Interviewer: The target is 60S ribosomal protein L12 from Panagrolaimomorpha: MQPKELPKIIYLRCVGGELAAPAILARKVGVHGLSPKQISADLAVATQDWKGQTVTCKLTIQNKVAKVEVVPSASNLLLKELNLSPNDLKKIKNVRQKGNLQFDQVIDVARQMRSRSMAKKLEGTVKEILGTAQHIGFTVNGQTPHDICDQINTGELKVPEE

The starting nanobody is: QVQLVESGGGLVQAGGSLRLSCAASGATLSRFTMTWFRQAPGKEREFVAAVGRTGRNTTYLPSVKGRFTISRDNAKNTVYLQMSSLKPEDTAVYYCGGVKRIGGRVSDLYRYWGQGTQVTVSS

Modelled complex:
Amino acid sequence: MQPKELPKIIYLRCVGGELAAPAILARKVGVHGLSPKQISADLAVATQDWKGQTVTCKLTIQNKVAKVEVVPSASNLLLKELNLSPNDLKKIKNVRQKGNLQFDQVIDVARQMRSRSMAKKLEGTVKEILGTAQHIGFTVNGQTPHDICDQINTGELKVPEE
Amino acid sequence: QVQLVESGGGLVQAGGSLRLSCAASGATLSRFTMTWFRQAPGKEREFVAAVGRTGRNTTYLPSVKGRFTISRDNAKNTVYLQMSSLKPEDTAVYYCGGVKRIGGRVSDLYRYWGQGTQVTVSS
């Protein structure tokens, strides 16, 4: 008579590595039988690598227990490749000092984003990541991401199929 | 199987210091975010501190910030909690714990706990 409890999934935006006040979380997690104090600690622990950055966390809730997974954005991943934070970018103010990525780093970010990309092939995901890099103001192998995309389109630069 | 073993607890007078250690077997801690929690009798387990995988990023419970320092030595596969200016309110069993990220997949978080080490701060 009782159906098996299916996992419930909720998404929360949080600032990495910060202990959110339990009152802020109470409404979102209390309805699922979760302790806001424990979830605040779990989020802070899960997001240590993202300290100071806004990231999305996925909570998979079953039997009044939550698993926390970090769902970083493409921009979060690119900043991490260069060991930068959003505050580092704002402090610089000089676009010539924003950062330079290796093409292999762009590919690594694309692989991490692959399951969240609508592109059919890794190459399409790589172009999406290059678009993000362009928006932030990063170069790739010393060139603009736009120029890198052109080289991919002409076949001059090869992207692994996987 | 991953095992975490805490040590370094004991009885100390208020204002004193202790250094807790957490040694791991069955896993390389360099891929873990490491934490200390504590639990006093009759109270819910309370977060104390966390340190990121490289040791660069830390988070502290506000009531211990400035008095406690979490650190890690990945070469020794060990995590530390240096406690100073101890207060009777810090009396608890202290637990080391960890969260592992596997292969860039965020869906594989693991939680591991030790057996705890008692810290008692007398007035």

Designer: All structures and binding outcomes here are computed predictions, and none has been measured.

Interviewer: Numbering each chain sequentially, what do S107T and R111Y do in the binder's CDR3?

Designer: The mutant ranks higher and becomes the baseline. Y111 replaces a salt bridge to the target's helical D42 with a hydrogen bond, while T107 trades contact with target E69 for a light touch on V68. Tyrosine may suit this partly nonpolar helix, but neither mutation is isolated.

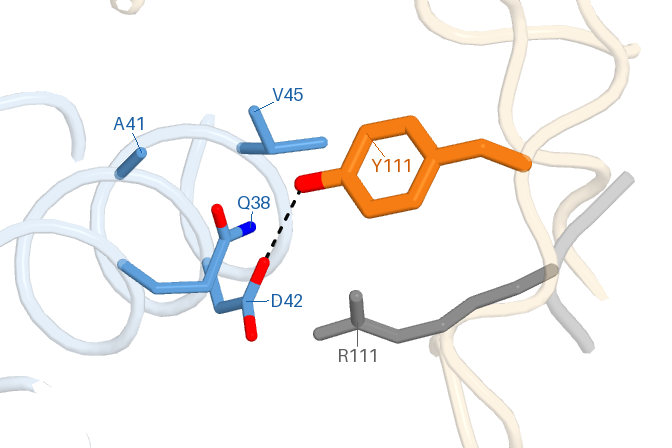
R111Y beside target Q38, A41, D42 and V45, with the old side chain gray, the new one orange and target residues blue. Each close-up shows one of several predicted models, with close polar atoms joined by dashes; the discussion ignores those that don't recur across predictions.

Interviewer: What about R53T and N57Q in CDR2, with Y111H?

Designer: Predicted affinity decreases, so the baseline stays. T53 hydrogen-bonds to target D49 in place of a salt bridge, and Q57 remains near target Q48 and K51. The shorter H111 loses the bond to D42. Weaker pairing with these aspartates may be the cost.

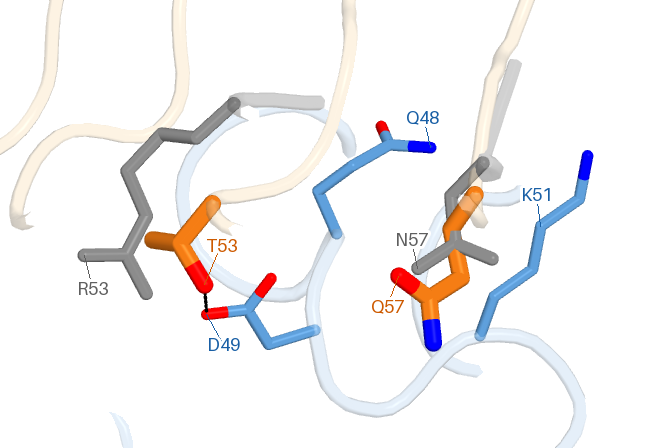
N57Q and R53T beside target Q48, D49 and K51.

Interviewer: And A50L, V51Q and R56N, all in CDR2?

Designer: That mutant is inferior by the score. L50 presses against target A44, V45 and Q48, while Q51 and N56 only graze the target. Binder T59 no longer rests against target G17, so the leucine's bulk may disturb its neighbors.

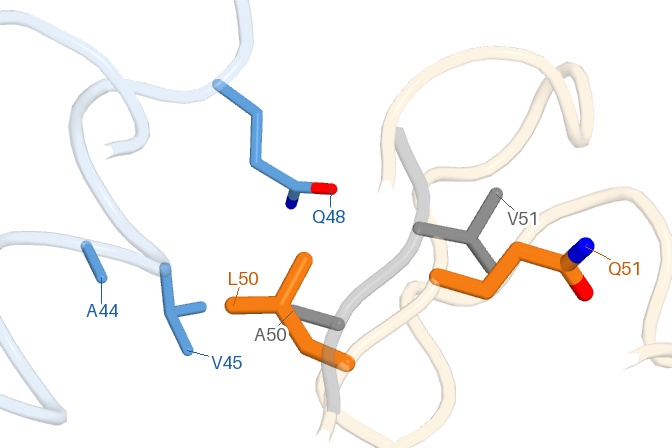
A50L and V51Q beside target A44, V45 and Q48.

Interviewer: How does T33Y in CDR1 fare with T58Q and T59I?

Designer: It ranks far lower. Y33 adds a hydrogen bond to target D49, but Q58 loses the backbone bond to target K51. Isoleucine lacks a hydroxyl, so I59 gives up threonine's bonds to target Q48 and the G17 backbone. Binder E46 also loses its salt bridge to K37. Added packing apparently cannot replace these polar links.

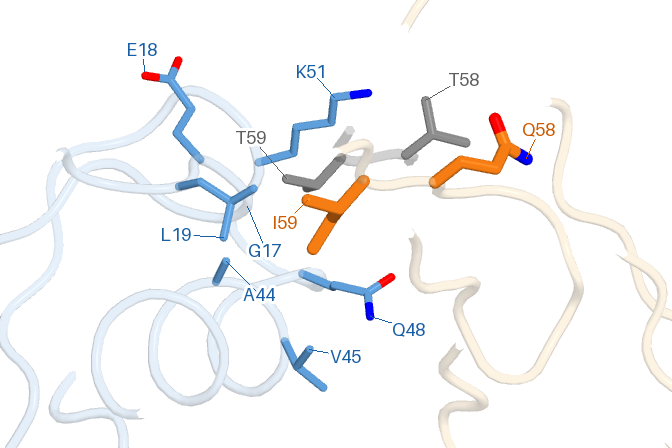
T59I and T58Q beside target G17, L19, Q48 and K51.

Interviewer: Suppose CDR2 takes N57E and T59N.

Designer: Predicted affinity decreases sharply, and the model cannot place the binder reliably. In the baseline, N57 bonds to the target's Q48 backbone and T59 bridges G17 and Q48. Both original side chains may supply a geometry that other polar residues miss.

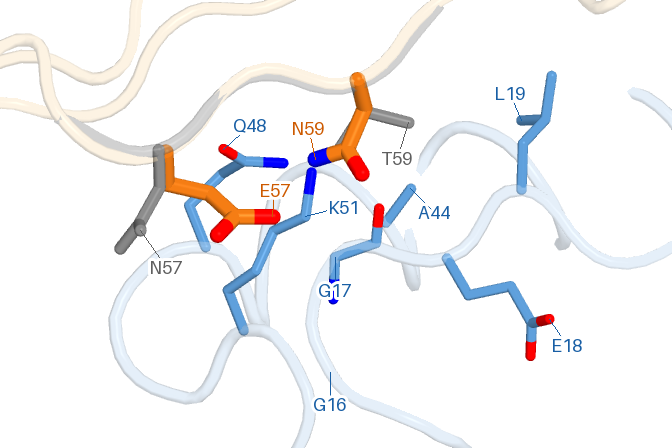
T59N and N57E laid onto the earlier pose, near target G17, Q48 and K51.

Interviewer: What happens with T33N, A50V and R53Y?

Designer: The rank is about level, and the baseline stays. N33 swaps packing for a hydrogen bond to the target's V45 backbone, and V50 sits closer against V45 and Q48. Y53 lies against target D49 without a salt bridge, so that charge pair seems dispensable in this combination.

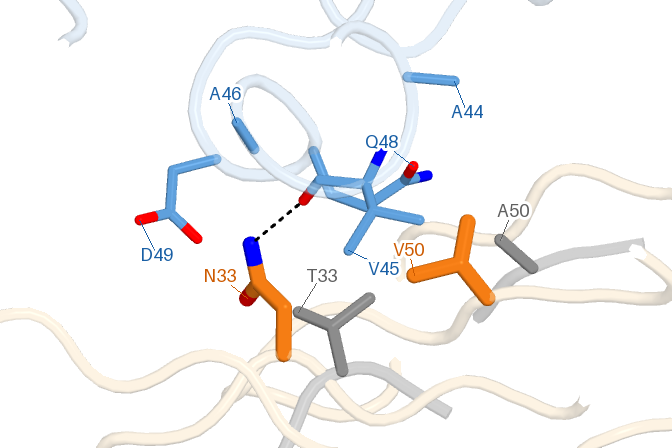
T33N and A50V beside target V45, Q48 and D49.

Interviewer: And V106Y with D108A in CDR3?

Designer: Predicted affinity is essentially unchanged, so neither is kept. Y106 settles against V71 on the target's strand, while A108 gives up a salt bridge to target K67. These may offset each other, or both may matter little.

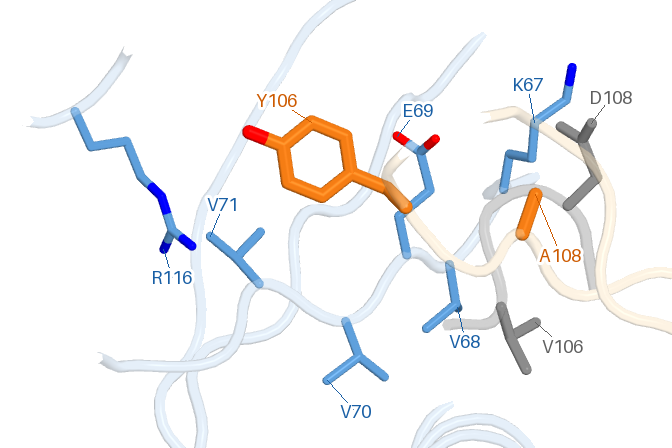
V106Y and D108A near target K67, E69 and V71, with the old binder laid onto the new pose.

Interviewer: What does T59K do alongside R101I?

Designer: The mutant is far inferior by the score, with no trustworthy binding arrangement. It removes the binder's T59 hydroxyl and the R101 salt bridge to target D49. A long, charged lysine plausibly fits poorly between target G17 and Q48, though its share of the loss is unknown.

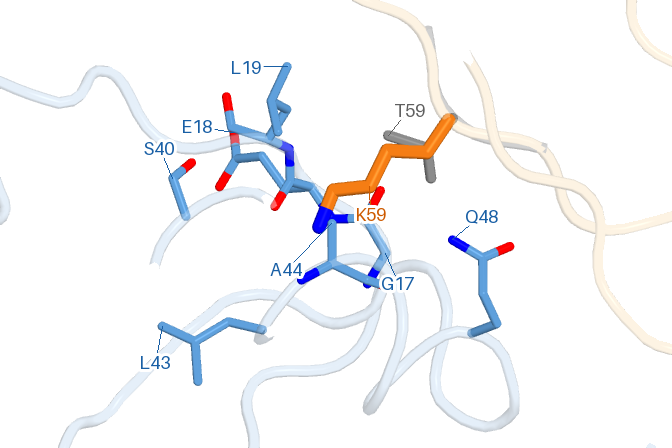
T59K laid onto the earlier pose, near target G17, L19 and Q48.

Interviewer: How about V99G and L109A in CDR3?

Designer: They rank much lower. V99 covers target V45 in the baseline, and L109 nestles among target D42, A46 and V68. Neither smaller replacement holds a lasting contact, and the binder shifts. This suggests that nonpolar bulk here helps seat CDR3.

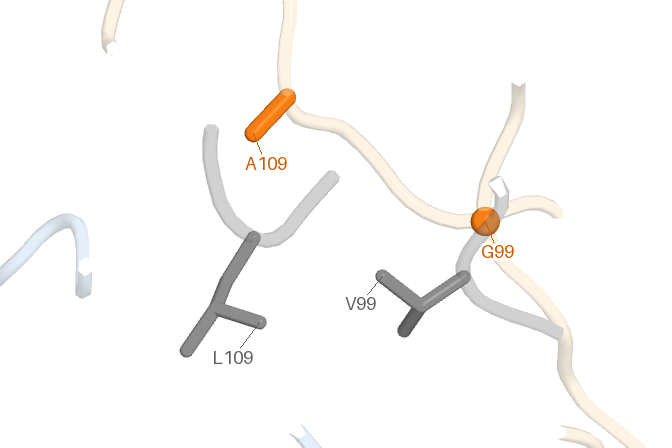
L109A and V99G, with the old binder laid onto the new pose and no target residue close enough to draw.

Interviewer: And G52N with V106M?

Designer: The rank hardly moves, and the baseline stands. N52 makes fuller contact with target Q48 than glycine does, while M106, like valine, only skims the target's strand around E69. The extra contact brings no evident gain.

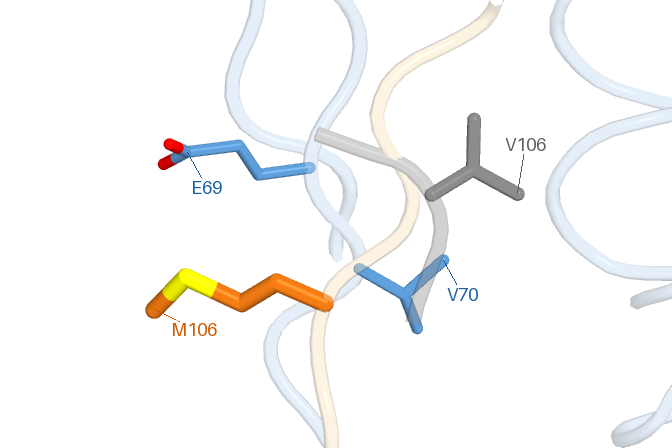
V106M near target E69 and V70, with the old binder laid onto the new pose.

Interviewer: What about G52A and R56D in CDR2?

Designer: Predicted affinity increases, and both enter the baseline. A52 lays its methyl against target Q48. Where arginine only brushes target N83, D56 makes a backbone hydrogen bond to K51. Binder N57 also gains a bond to the target's G16 backbone. The loop may sit better overall, perhaps helped by less positive charge near K51.

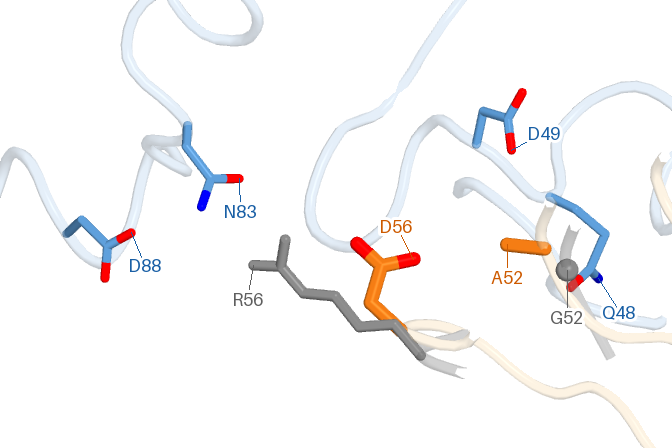
G52A and R56D with target Q48, D49, N83 and D88.

Interviewer: How does that baseline take A50L and T59N?

Designer: It ranks far lower, and its placement becomes uncertain. Leucine adds bulk near target V45 and Q48, and asparagine replaces the threonine linking G17 and Q48. Each also appears in an earlier lower-ranked mutant, so either could be responsible.

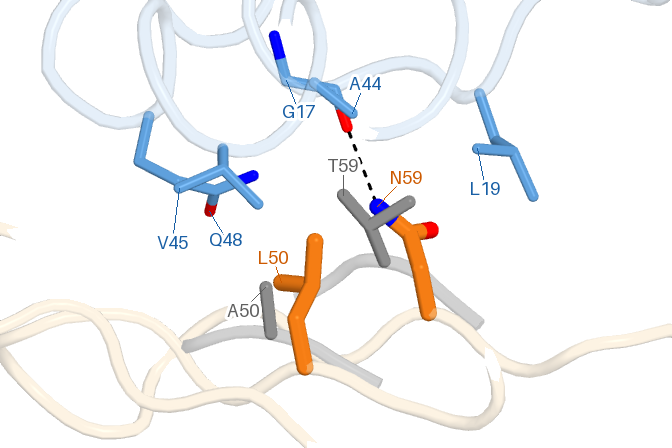
T59N and A50L near target G17, L19, V45 and Q48.

Interviewer: What do R101L, R105G and D108L do in CDR3?

Designer: This mutant is superior by the score and becomes the baseline. L101 and G105 give up salt bridges to target D49 and E69, respectively. L108 lies against target K67 and E69, where aspartate has no stable contact, and binder V106 gains contact with E69 and V71. Closer packing along the strand may outweigh the lost charge pairs.

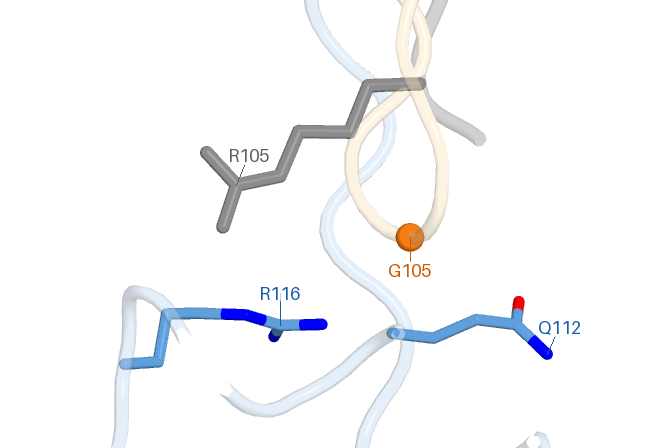
R105G near target Q112 and R116, with the old binder laid onto the new pose.

Interviewer: And A50S, A52G and G104R?

Designer: Predicted affinity holds about steady, so none is carried forward. S50 hydrogen-bonds to target Q48, while G52 loses most of its contact there. R104 reaches the target's Q112 and forms a salt bridge with the target's D108, but binder D56 loses its bond to K51. Gains and losses may cancel.

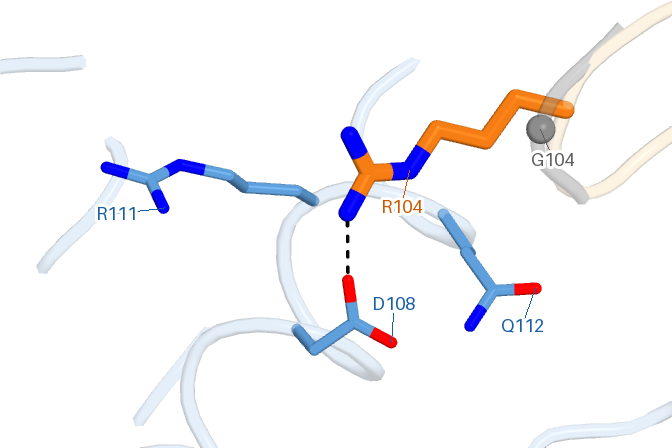
G104R beside the target's D108, R111 and Q112.

Interviewer: What if T33Y and V106Y come together?

Designer: The mutant ranks far lower. Y33 bonds to target D49, but binder A50 and A52 lose their packing against Q48. Y106 meets target V70 instead of E69, V71 and R116. Both mutants carrying Y33 fall steeply, whereas Y106 is tolerated earlier, which casts suspicion on Y33, although the baselines differ.

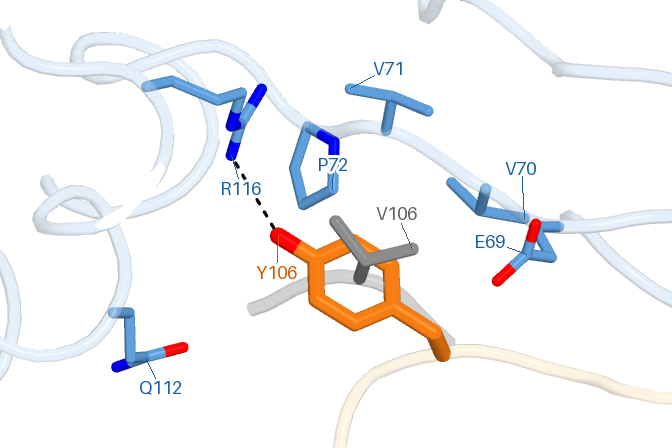
V106Y beside target E69, V70, V71 and R116.

Interviewer: How do R53K and G105V fare?

Designer: Predicted affinity decreases. K53 keeps the salt bridge to target D49 but loses the packing and backbone bond there. V105 gains contact with target P72, L77 and Q112, yet binder A52 and D56 lose their holds on Q48 and K51. A looser CDR2 may explain the drop.

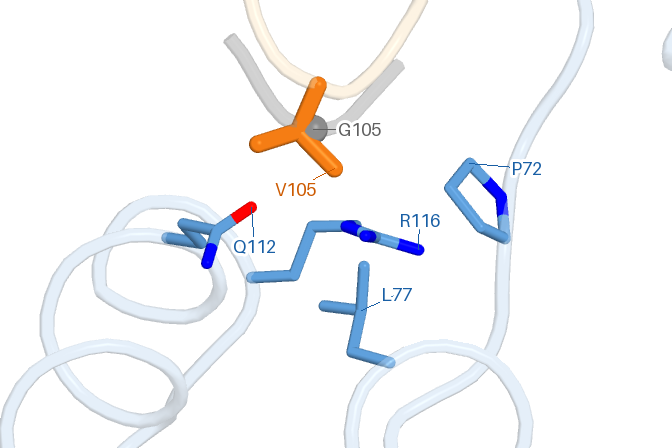
G105V beside target P72, L77, Q112 and R116.

Interviewer: And D56L, V99R and Y111I?

Designer: They are far inferior by the score, leaving no dependable model of the complex. In the baseline, D56 bonds to target K51, V99 and Y111 cover V45, and Y111 bonds to D42. Putting a charge against V45 and removing the tyrosine hydroxyl are both plausible costs.

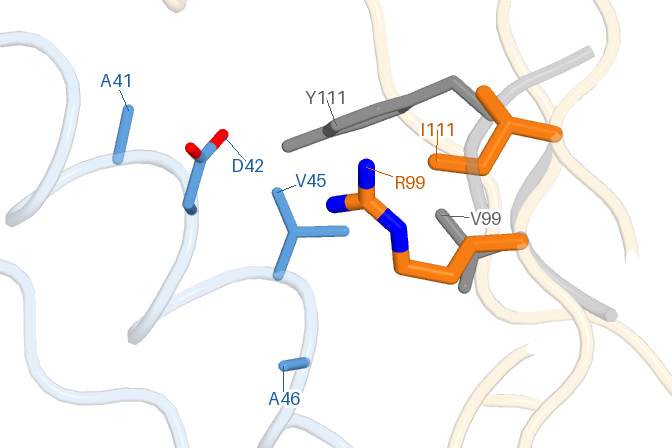
V99R and Y111I laid onto the earlier pose, near target A41, D42, V45 and A46.

Interviewer: Which design is best overall?

Designer: The one carrying G52A, R56D, R101L, R105G, S107T, D108L and R111Y. It ranks far higher than the start, with a confidently predicted interface.

Its sequence is: QVQLVESGGGLVQAGGSLRLSCAASGATLSRFTMTWFRQAPGKEREFVAAVARTGDNTTYLPSVKGRFTISRDNAKNTVYLQMSSLKPEDTAVYYCGGVKLIGGGVTLLYYYWGQGTQVTVSS

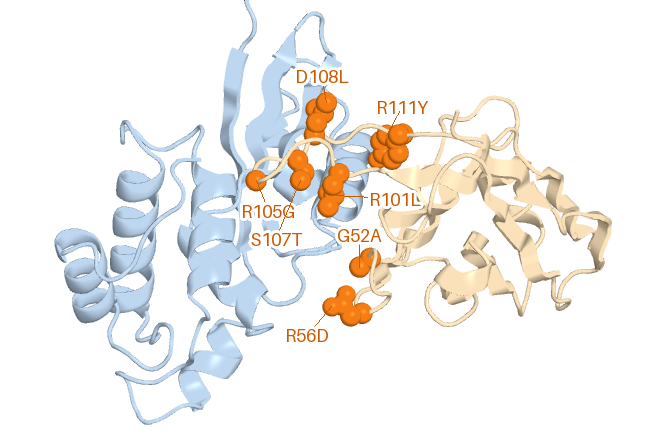
The final complex, with the target pale blue, the binder pale orange and side chains that differ from the start as orange spheres.

Interviewer: What does this target want from a binder?

Designer: The predictions favor nonpolar cover over the target's A41, V45 and A46, supplied by binder F37, F47, V99 and L109, with Y111 also bonding to D42. Framework E46 pairs with target K37.

Around target G17, Q48, D49 and K51, they favor precise polar contacts from binder T59, N57, R53 and D56, with small side chains at binder positions 33, 50 and 52. Along the target's strand from K67 to V71, they favor packing from binder V106 and L108 and backbone hydrogen bonds from T107 and L109.

They disfavor replacing T59, tyrosine at 33, leucine at 50, shrinking V99 and L109 together, and arginine at 99, though each appears only alongside other mutations. An extra salt bridge or contact is no guarantee of higher predicted affinity, especially when neighboring contacts loosen.